The site on Ribonuclease VapC from Rhodospirillales poses a mixed chemical problem. Its helices display leucines and phenylalanines next to long, charged arginines, and the neighboring loops expose polar backbone. A binder has to cover the oily surface while accommodating the polar groups around it.

The target sequence is: MSARIVDASVAVRWFFPEPGREEALGILRSASFLAAPDLIVPEVCNVAWKKVRLGQARPDQAMDISRRLRGFFADLAPSPTIAPRAVEIALEIGHPVYDCFYVALAEQRSLPLTTADRRLAARLAGTAYKGLVQPLGCQPLG

The starting binder, a helical miniprotein of 71 residues, is: MIEKKDLFDIEDDEELRAGLKEFIEQQQASGNYDKEILRNQVRAAALFHILNVEGSKFTEDDLEEVLKLIK

The predicted pose of the binder on its target:
Amino acid sequence: MSARIVDASVAVRWFFPEPGREEALGILRSASFLAAPDLIVPEVCNVAWKKVRLGQARPDQAMDISRRLRGFFADLAPSPTIAPRAVEIALEIGHPVYDCFYVALAEQRSLPLTTADRRLAARLAGTAYKGLVQPLGCQPLG
Amino acid sequence: MIEKKDLFDIEDDEELRAGLKEFIEQQQASGNYDKEILRNQVRAAALFHILNVEGSKFTEDDLEEVLKLIK
Repeated sequence: MSARIVDASVAVRWFFPEPGREEALGILRSASFLAAPDLIVPEVCNVAWKKVRLGQARPDQAMDISRRLRGFFADLAPSPTIAPRAVEIALEIGHPVYDCFYVALAEQRSLPLTTADRRLAARLAGTAYKGLVQPLGCQPLG
Repeated sequence: MIEKKDLFDIEDDEELRAGLKEFIEQQQASGNYDKEILRNQVRAAALFHILNVEGSKFTEDDLEEVLKLIK
């Protein structure tokens, strides 16, 4: 499997029992390397914090993730380098800018974006960016 | 021969150490590898083990020793 960008929805599935976890682990195992905007770190940390608040994870698990998540990425791109293009995309398609950082990076690197977020995938399907996104667990067109 | 995906299934610390070393040797023997990508592949597998294998005594220091094998 070639290199790809993943978002927080995929990465959280590496550590927590969410639907689609096996598919997310498949991405981790098979991609040549992974890339993401560095904002993936606070996003995943926030999910881990919420899991602890809900009694679904231990505090030490959340701490371990915070310390080690960055090591899963060969390319953890500084968000300031992505931000202008991410804003342009967000304004163009009427979508929250945080998700558009992932789309912008996928465009900049010419790599597919894999996401488990069905809302994001559905939004992009109607835009010029549909060719950049590969929904987690979705079979190729054909 | 050992593939990157196989490393993520190893649960024993000693098997992991041996598997990582074997993977590095194979990739470097091929003569067609990117050092930073190889380092990341090894790091990702080791970090997954540290985070997901309960009771593991494999440490980040152990990982750094393994990474020194990458030329």

All the complexes described here are computer models, and every binding outcome is predicted from them rather than measured.

At the start, the binder's first helix lies against target Leu28 and Arg29. Its third helix runs from the loop at target Phe33, across Phe72, to Phe15, and its fourth helix reaches target Arg68. Each candidate is made from the parent sequence, meaning the best design so far, and its edits are carried forward only where I say so.

The first candidate changes Lys4 to Tyr and Ile50 to Met. Introduced into this binder, the pair is a large predicted setback for binding. Lys4, in the first helix, hydrogen-bonds to the backbone of target Leu28, Arg29 and Ala31, whereas tyrosine only leans on Arg29. Met50, in the third helix, touches target Arg68 as isoleucine does. Binder Asn40 also loses bonds to the target backbone, so lost hydrogen bonding is a plausible cause, though either edit could be responsible.

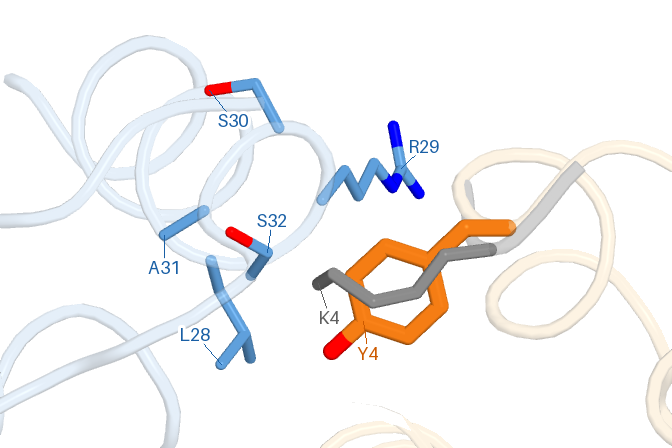
Lys4 to Tyr beside target Leu28, Arg29 and Ala31, with the old side chain gray, the new one orange and target residues blue. In every panel, a dashed line is a polar contact in that particular model; some don't hold up in repeat predictions, and the text doesn't count them.

Carrying Ile37 to Glu, the binder is probably a far weaker binder than the parent sequence. Both side chains rest against target Phe33 from the third helix, but a carboxylate is likely a poor partner for that ring. Nearby, binder Asn40 rearranges its hydrogen bonds and binder Ala44 leaves target Phe72.

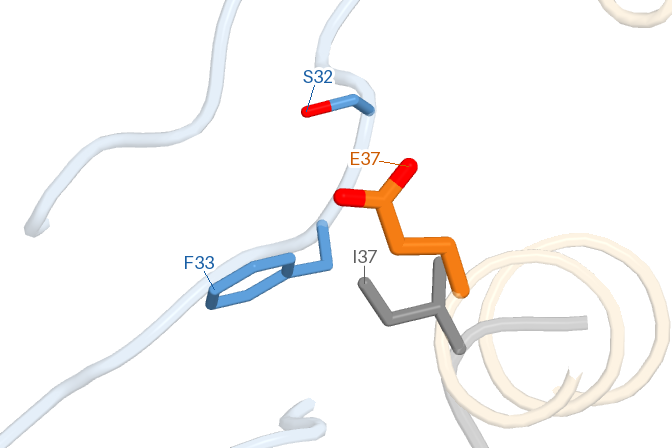
Ile37 to Glu beside target Ser32 and Phe33.

Here Ile50 to Val sharply lowers predicted binding. Valine is one carbon smaller, yet it still touches target Arg68 and no other contact changes. The contacts don't explain a drop this large.

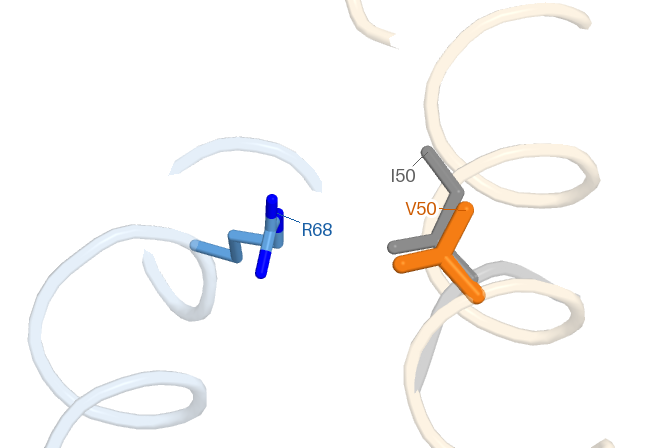
Ile50 to Val beside target Arg68.

Introduced together, Lys4 to Met and Lys5 to Trp are a major setback for computed binding. In the parent sequence, Lys4 bonds to the target backbone and Lys5 lies along target Arg29. The edits strip both positive charges, but the candidate cannot be reliably placed on the target, so its new contacts are unknown.

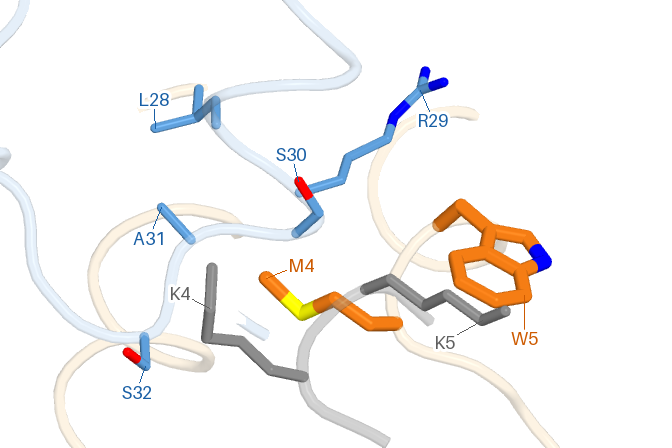
Lys4 to Met and Lys5 to Trp, with target Leu28 through Ser32.

Carrying Leu51 to Phe and Glu60 to Ala, the binder is expected to be far weaker than the parent sequence. In the third helix, Phe51 keeps leucine's contacts with target Phe15, Asp64, Arg68 and Phe72 and adds Ile65. In the fourth, Ala60 gives up a salt bridge to target Arg68. Binder Phe48 also loses target Phe72, and binder Ile50 loses Arg68. Crowding by the ring, the missing charge or both may be to blame.

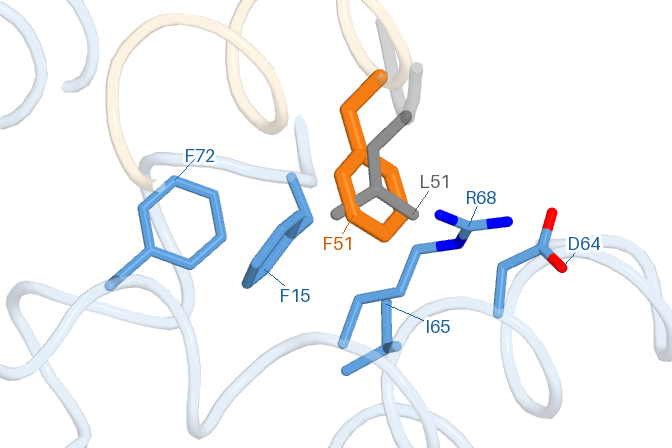
Leu51 to Phe among target Phe15, Asp64, Ile65, Arg68 and Phe72.

Here Glu60 to Tyr greatly lowers modeled binding. Tyrosine lies against target Arg68 but cannot replace the salt bridge, and binder Ile50 loses touch with the same arginine. This single edit suggests that the negative charge matters.

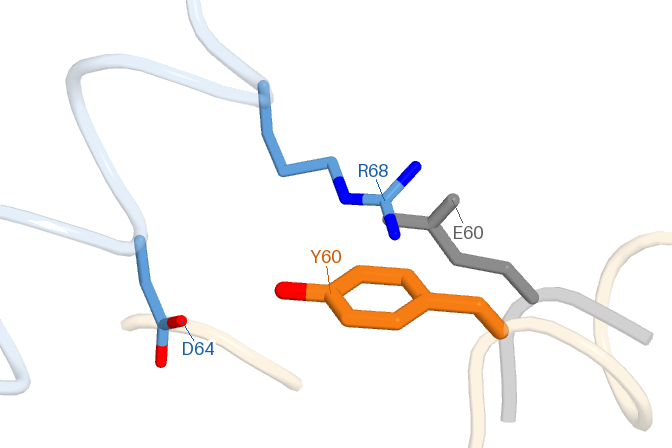
Glu60 to Tyr beside target Asp64 and Arg68.

Introduced into the third helix, Gln41 to Thr and Asn52 to Met are a predicted improvement for binding. Asn52 only grazes target Trp14, Phe15 and Arg21, while methionine settles against Phe15, and binder Leu51 now reaches target Ile65. Thr41 gives up glutamine's hydrogen bond to the backbone of target Ser32. Binder Lys4 keeps its bond to target Ala31 but trades the others for side-chain contact with Arg29. Added nonpolar contact may outweigh the lost bonds, although neither edit is tested alone. Both enter the parent sequence.

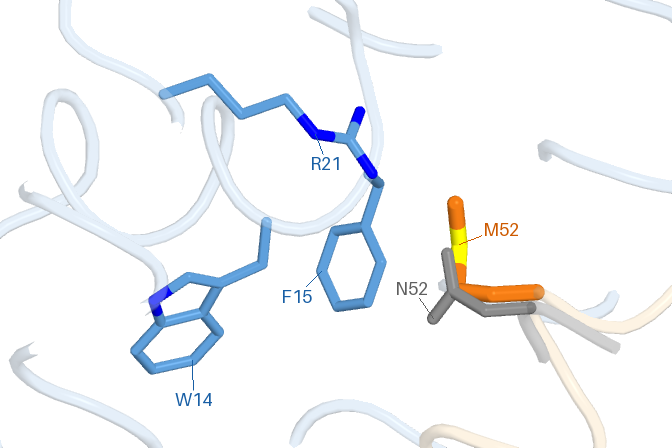
Asn52 to Met beside target Trp14, Phe15 and Arg21.

Carrying Leu51 to Val, the binder is predicted to be weaker than this new parent sequence. Valine retains target Phe15, Asp64, Ile65 and Arg68 but no longer reaches Phe72, which suggests it is too short. Contacts also shift farther away, at binder Lys5, Ile37 and Asn40.

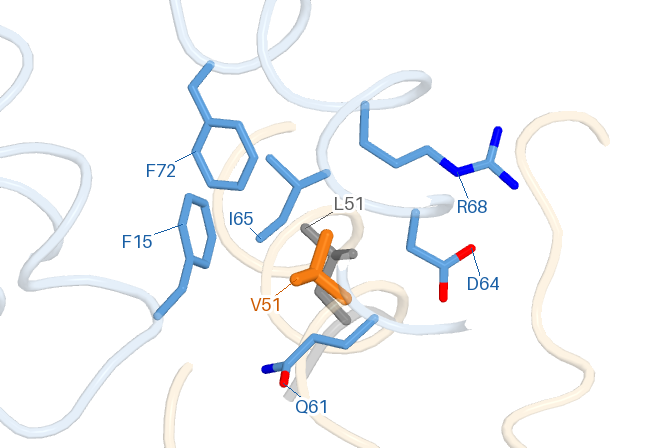
Leu51 to Val among target Phe15, Asp64, Ile65, Arg68 and Phe72.

Here Lys4 to Ser with Phe8 to Trp steeply lowers predicted binding. Tryptophan covers target Leu28 and Arg29 as phenylalanine does, but serine loses the bond to target Ala31. Binder Lys5 and Asp9 also let go of Arg29, the latter breaking a salt bridge. The first helix seems to loosen, whether from the shorter side chain or the larger ring.

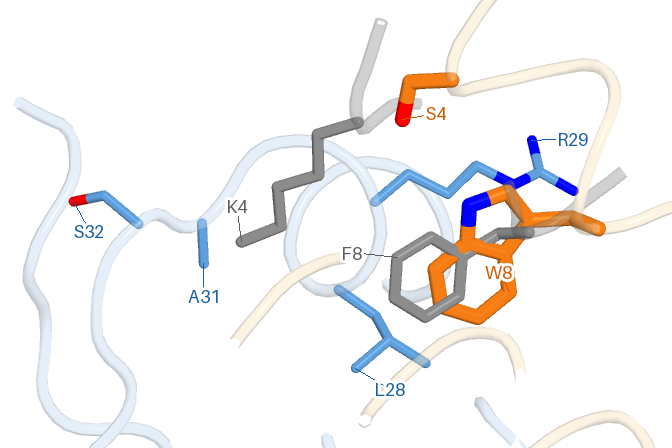
Phe8 to Trp and Lys4 to Ser beside target Leu28, Arg29 and Ala31.

Introduced into this binder, Leu47 to Gly is a severe setback for computed binding. Leucine spans target Arg68, Gly71 and Phe72 from the middle of the third helix. Glycine leaves that surface mostly uncovered, and binder Arg43 loses target Gly71 too. Its flexible backbone may also destabilize the helix.

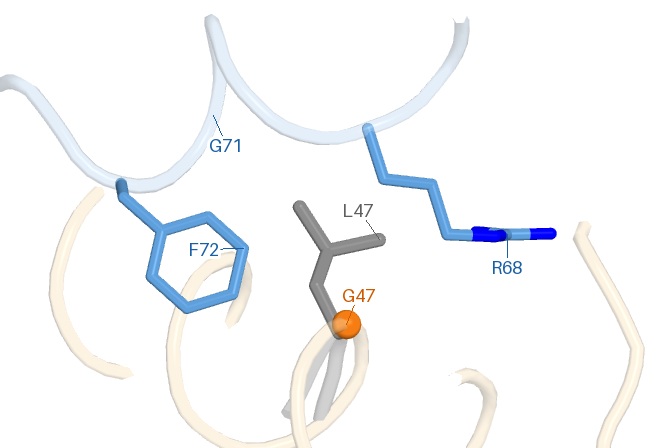
Leu47 to Gly facing target Arg68, Gly71 and Phe72.

Carrying Asn40 to Asp and Phe48 to Leu, the binder is expected to be much weaker than the parent sequence. Asn40 bonds to the backbone of target Gly71 and touches Ala74. Aspartate, which lacks the amide's hydrogen-bond donor, hardly engages the target. Leu48 keeps target Leu25 and Phe72 but misses Leu28, which the ring reaches. Either loss could account for the result.

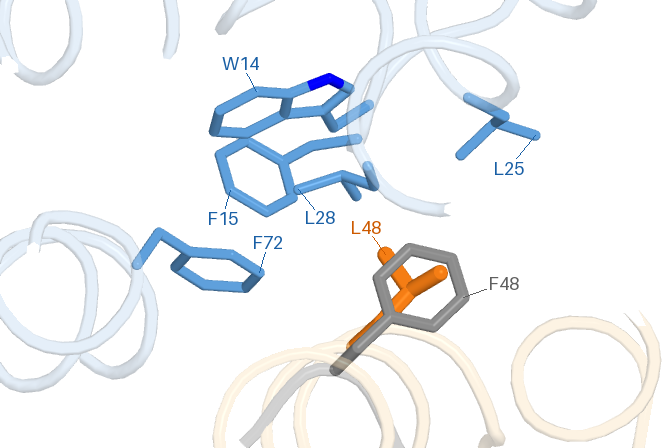
Phe48 to Leu among target Leu25, Leu28 and Phe72.

Here Lys4 to Tyr with Asp9 to Glu greatly lowers modeled binding. Tyrosine keeps contact with target Arg29 but loses the backbone bond to Ala31. Glu9 has aspartate's charge yet fails to keep its salt bridge to Arg29, so a conservative edit need not preserve an interaction, at least when a neighbor changes too.

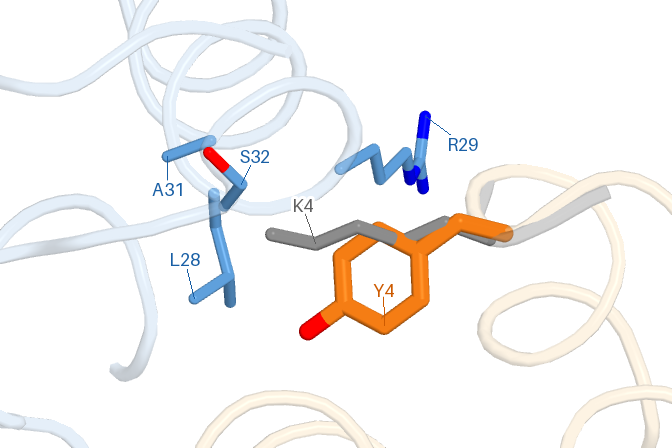
Lys4 to Tyr with target Leu28, Arg29, Ala31 and Ser32.

Introduced together, Leu47 to Asp and Ile50 to Asp are a large predicted setback for binding. Both aspartates form salt bridges to target Arg68, but binder positions 43 and 47 lose target Gly71, Leu51 loses target Ile65, and Met52 loses target Phe15. The new bridges probably cannot repay the cost of stripping water from carboxylates beside a nonpolar patch, especially as binder Glu60 already pairs with that arginine.

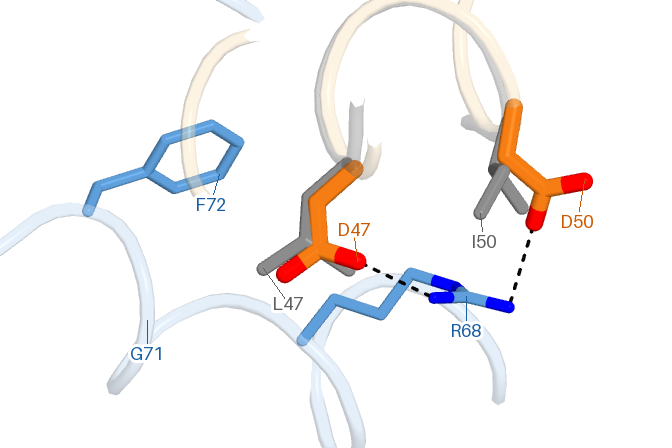
Leu47 to Asp and Ile50 to Asp beside target Arg68, Gly71 and Phe72.

Carrying Lys4 to His and Phe48 to Asn, the binder is predicted to be far weaker than the parent sequence. The edits remove the amine that reaches target Ala31 and the ring that covers target Leu25, Leu28 and Phe72. No trustworthy arrangement of the complex emerges, so the loss cannot be traced to particular contacts.

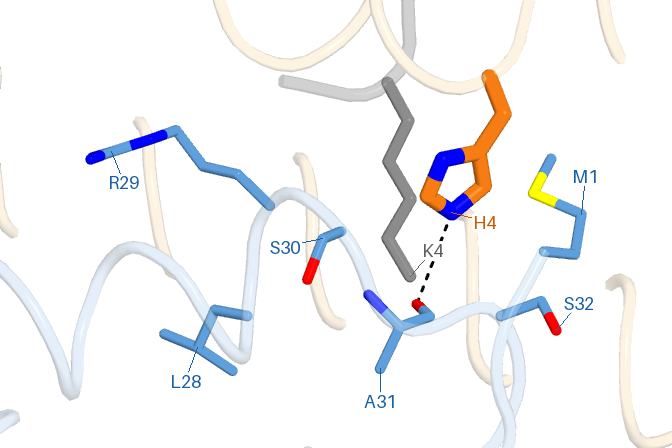
Lys4 to His, with target Met1 and Leu28 through Ser32.

Here Asp9 to Ala with Asn40 to Trp sharply lowers computed binding. Ala9 forfeits the salt bridge to target Arg29. Trp40 spreads over target Ser32 through Leu34 and Phe72 through Ala74, bonding to the backbone of Phe72 instead of Gly71, while binder Ala44 loses Phe72. The broader contact may fail to offset the lost bridge, or the bulky ring may itself do harm.

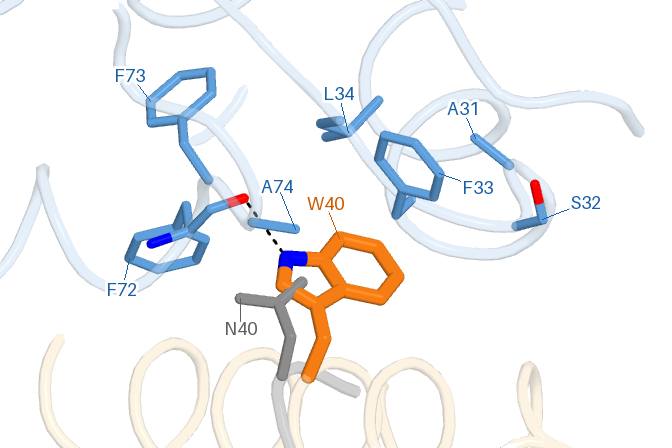
Asn40 to Trp between target Ala31 through Leu34 and Phe72 through Ala74.

Introduced into this binder, Ile37 to Trp is a major setback for predicted binding. Tryptophan keeps target Phe33 and adds Ser32, but binder Asn40 loses its bond to target Gly71. The extra bulk may disturb how this end of the helix sits.

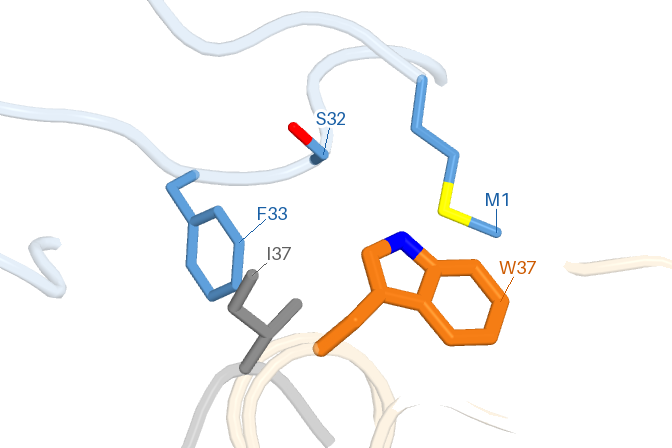
Ile37 to Trp beside target Met1, Ser32 and Phe33.

Carrying Glu60 to Asp, the binder is expected to bind about as well as the parent sequence. The shorter acid still makes the salt bridge to target Arg68, so charge appears to matter more than length here. The parent sequence keeps Glu60.

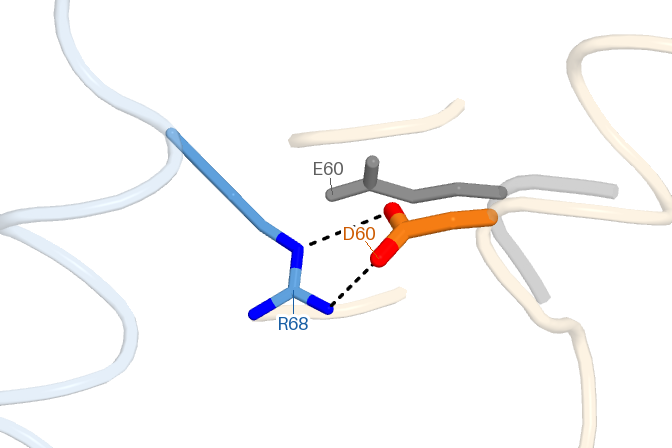
Glu60 to Asp beside target Arg68.

Here Leu51 to Met raises predicted binding. Methionine meets the same target residues as leucine, namely Phe15, Asp64, Ile65, Arg68 and Phe72, while binder Ile50 loses contact with Arg68. The contacts alone don't explain the gain, though a flexible, unbranched chain may fit this space more comfortably. Met51 joins the parent sequence.

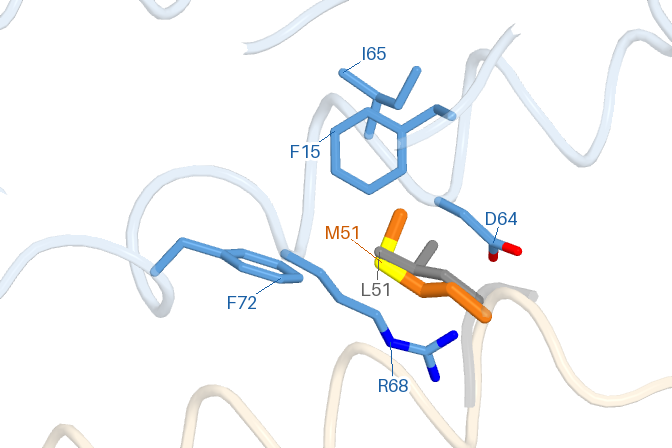
Leu51 to Met among target Phe15, Asp64, Ile65, Arg68 and Phe72.

Introduced into this updated binder, Glu60 to Tyr is a setback for modeled binding, though a milder one than before. The ring touches target Arg68 and this time hydrogen-bonds to it, which apparently still falls short of a salt bridge. Glu60 stays.

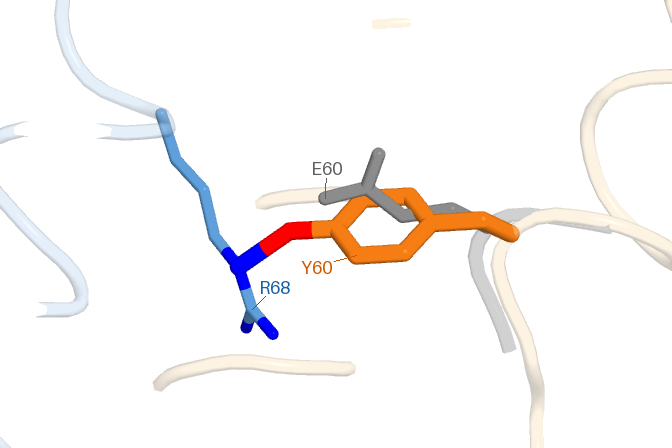
Glu60 to Tyr beside target Arg68.

The best design overall carries Gln41 to Thr, Leu51 to Met and Asn52 to Met. It is predicted to bind better than the starting binder, and its interface is modeled with confidence.

Its sequence is: MIEKKDLFDIEDDEELRAGLKEFIEQQQASGNYDKEILRNTVRAAALFHIMMVEGSKFTEDDLEEVLKLIK

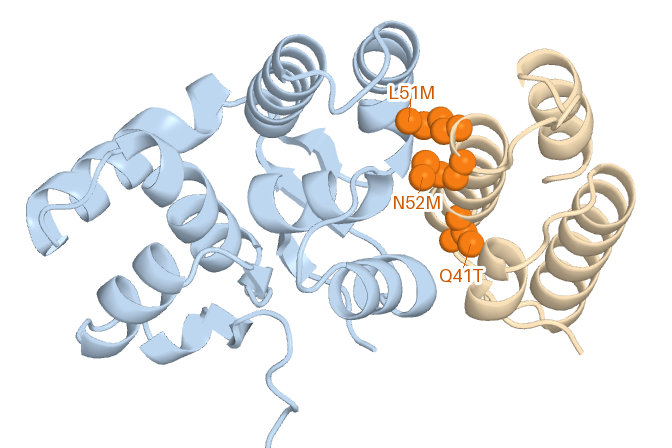
The whole final complex, with the target pale blue, the binder pale orange and the side chains that differ from the start as orange spheres.

For this target, the predictions favor a nonpolar face on the binder's third helix. That means leucine at 47 over target Gly71 and Phe72, phenylalanine at 48 over target Leu25 and Leu28, and methionines at 51 and 52 near target Phe15. Met51 is supported by a single edit, whereas Met52 shares its credit with Thr41. Isoleucine is preferred at binder position 37 over an acid or a large ring, and at 50 over valine.

Around that face, the predictions favor polar partners: an acid of either length at binder position 60 for target Arg68, binder Asp9 for target Arg29, and the hydrogen-bond donors Lys4 and Asn40 for exposed target backbone. The case for positions 4, 9, 40 and 48 is less certain because it rests on paired edits. The changes to avoid are shrinking the central nonpolar side chains, putting acids on the nonpolar face, and giving up the flanking salt bridges. Larger aromatic rings often add contacts here, but no candidate that introduces one is predicted to bind better.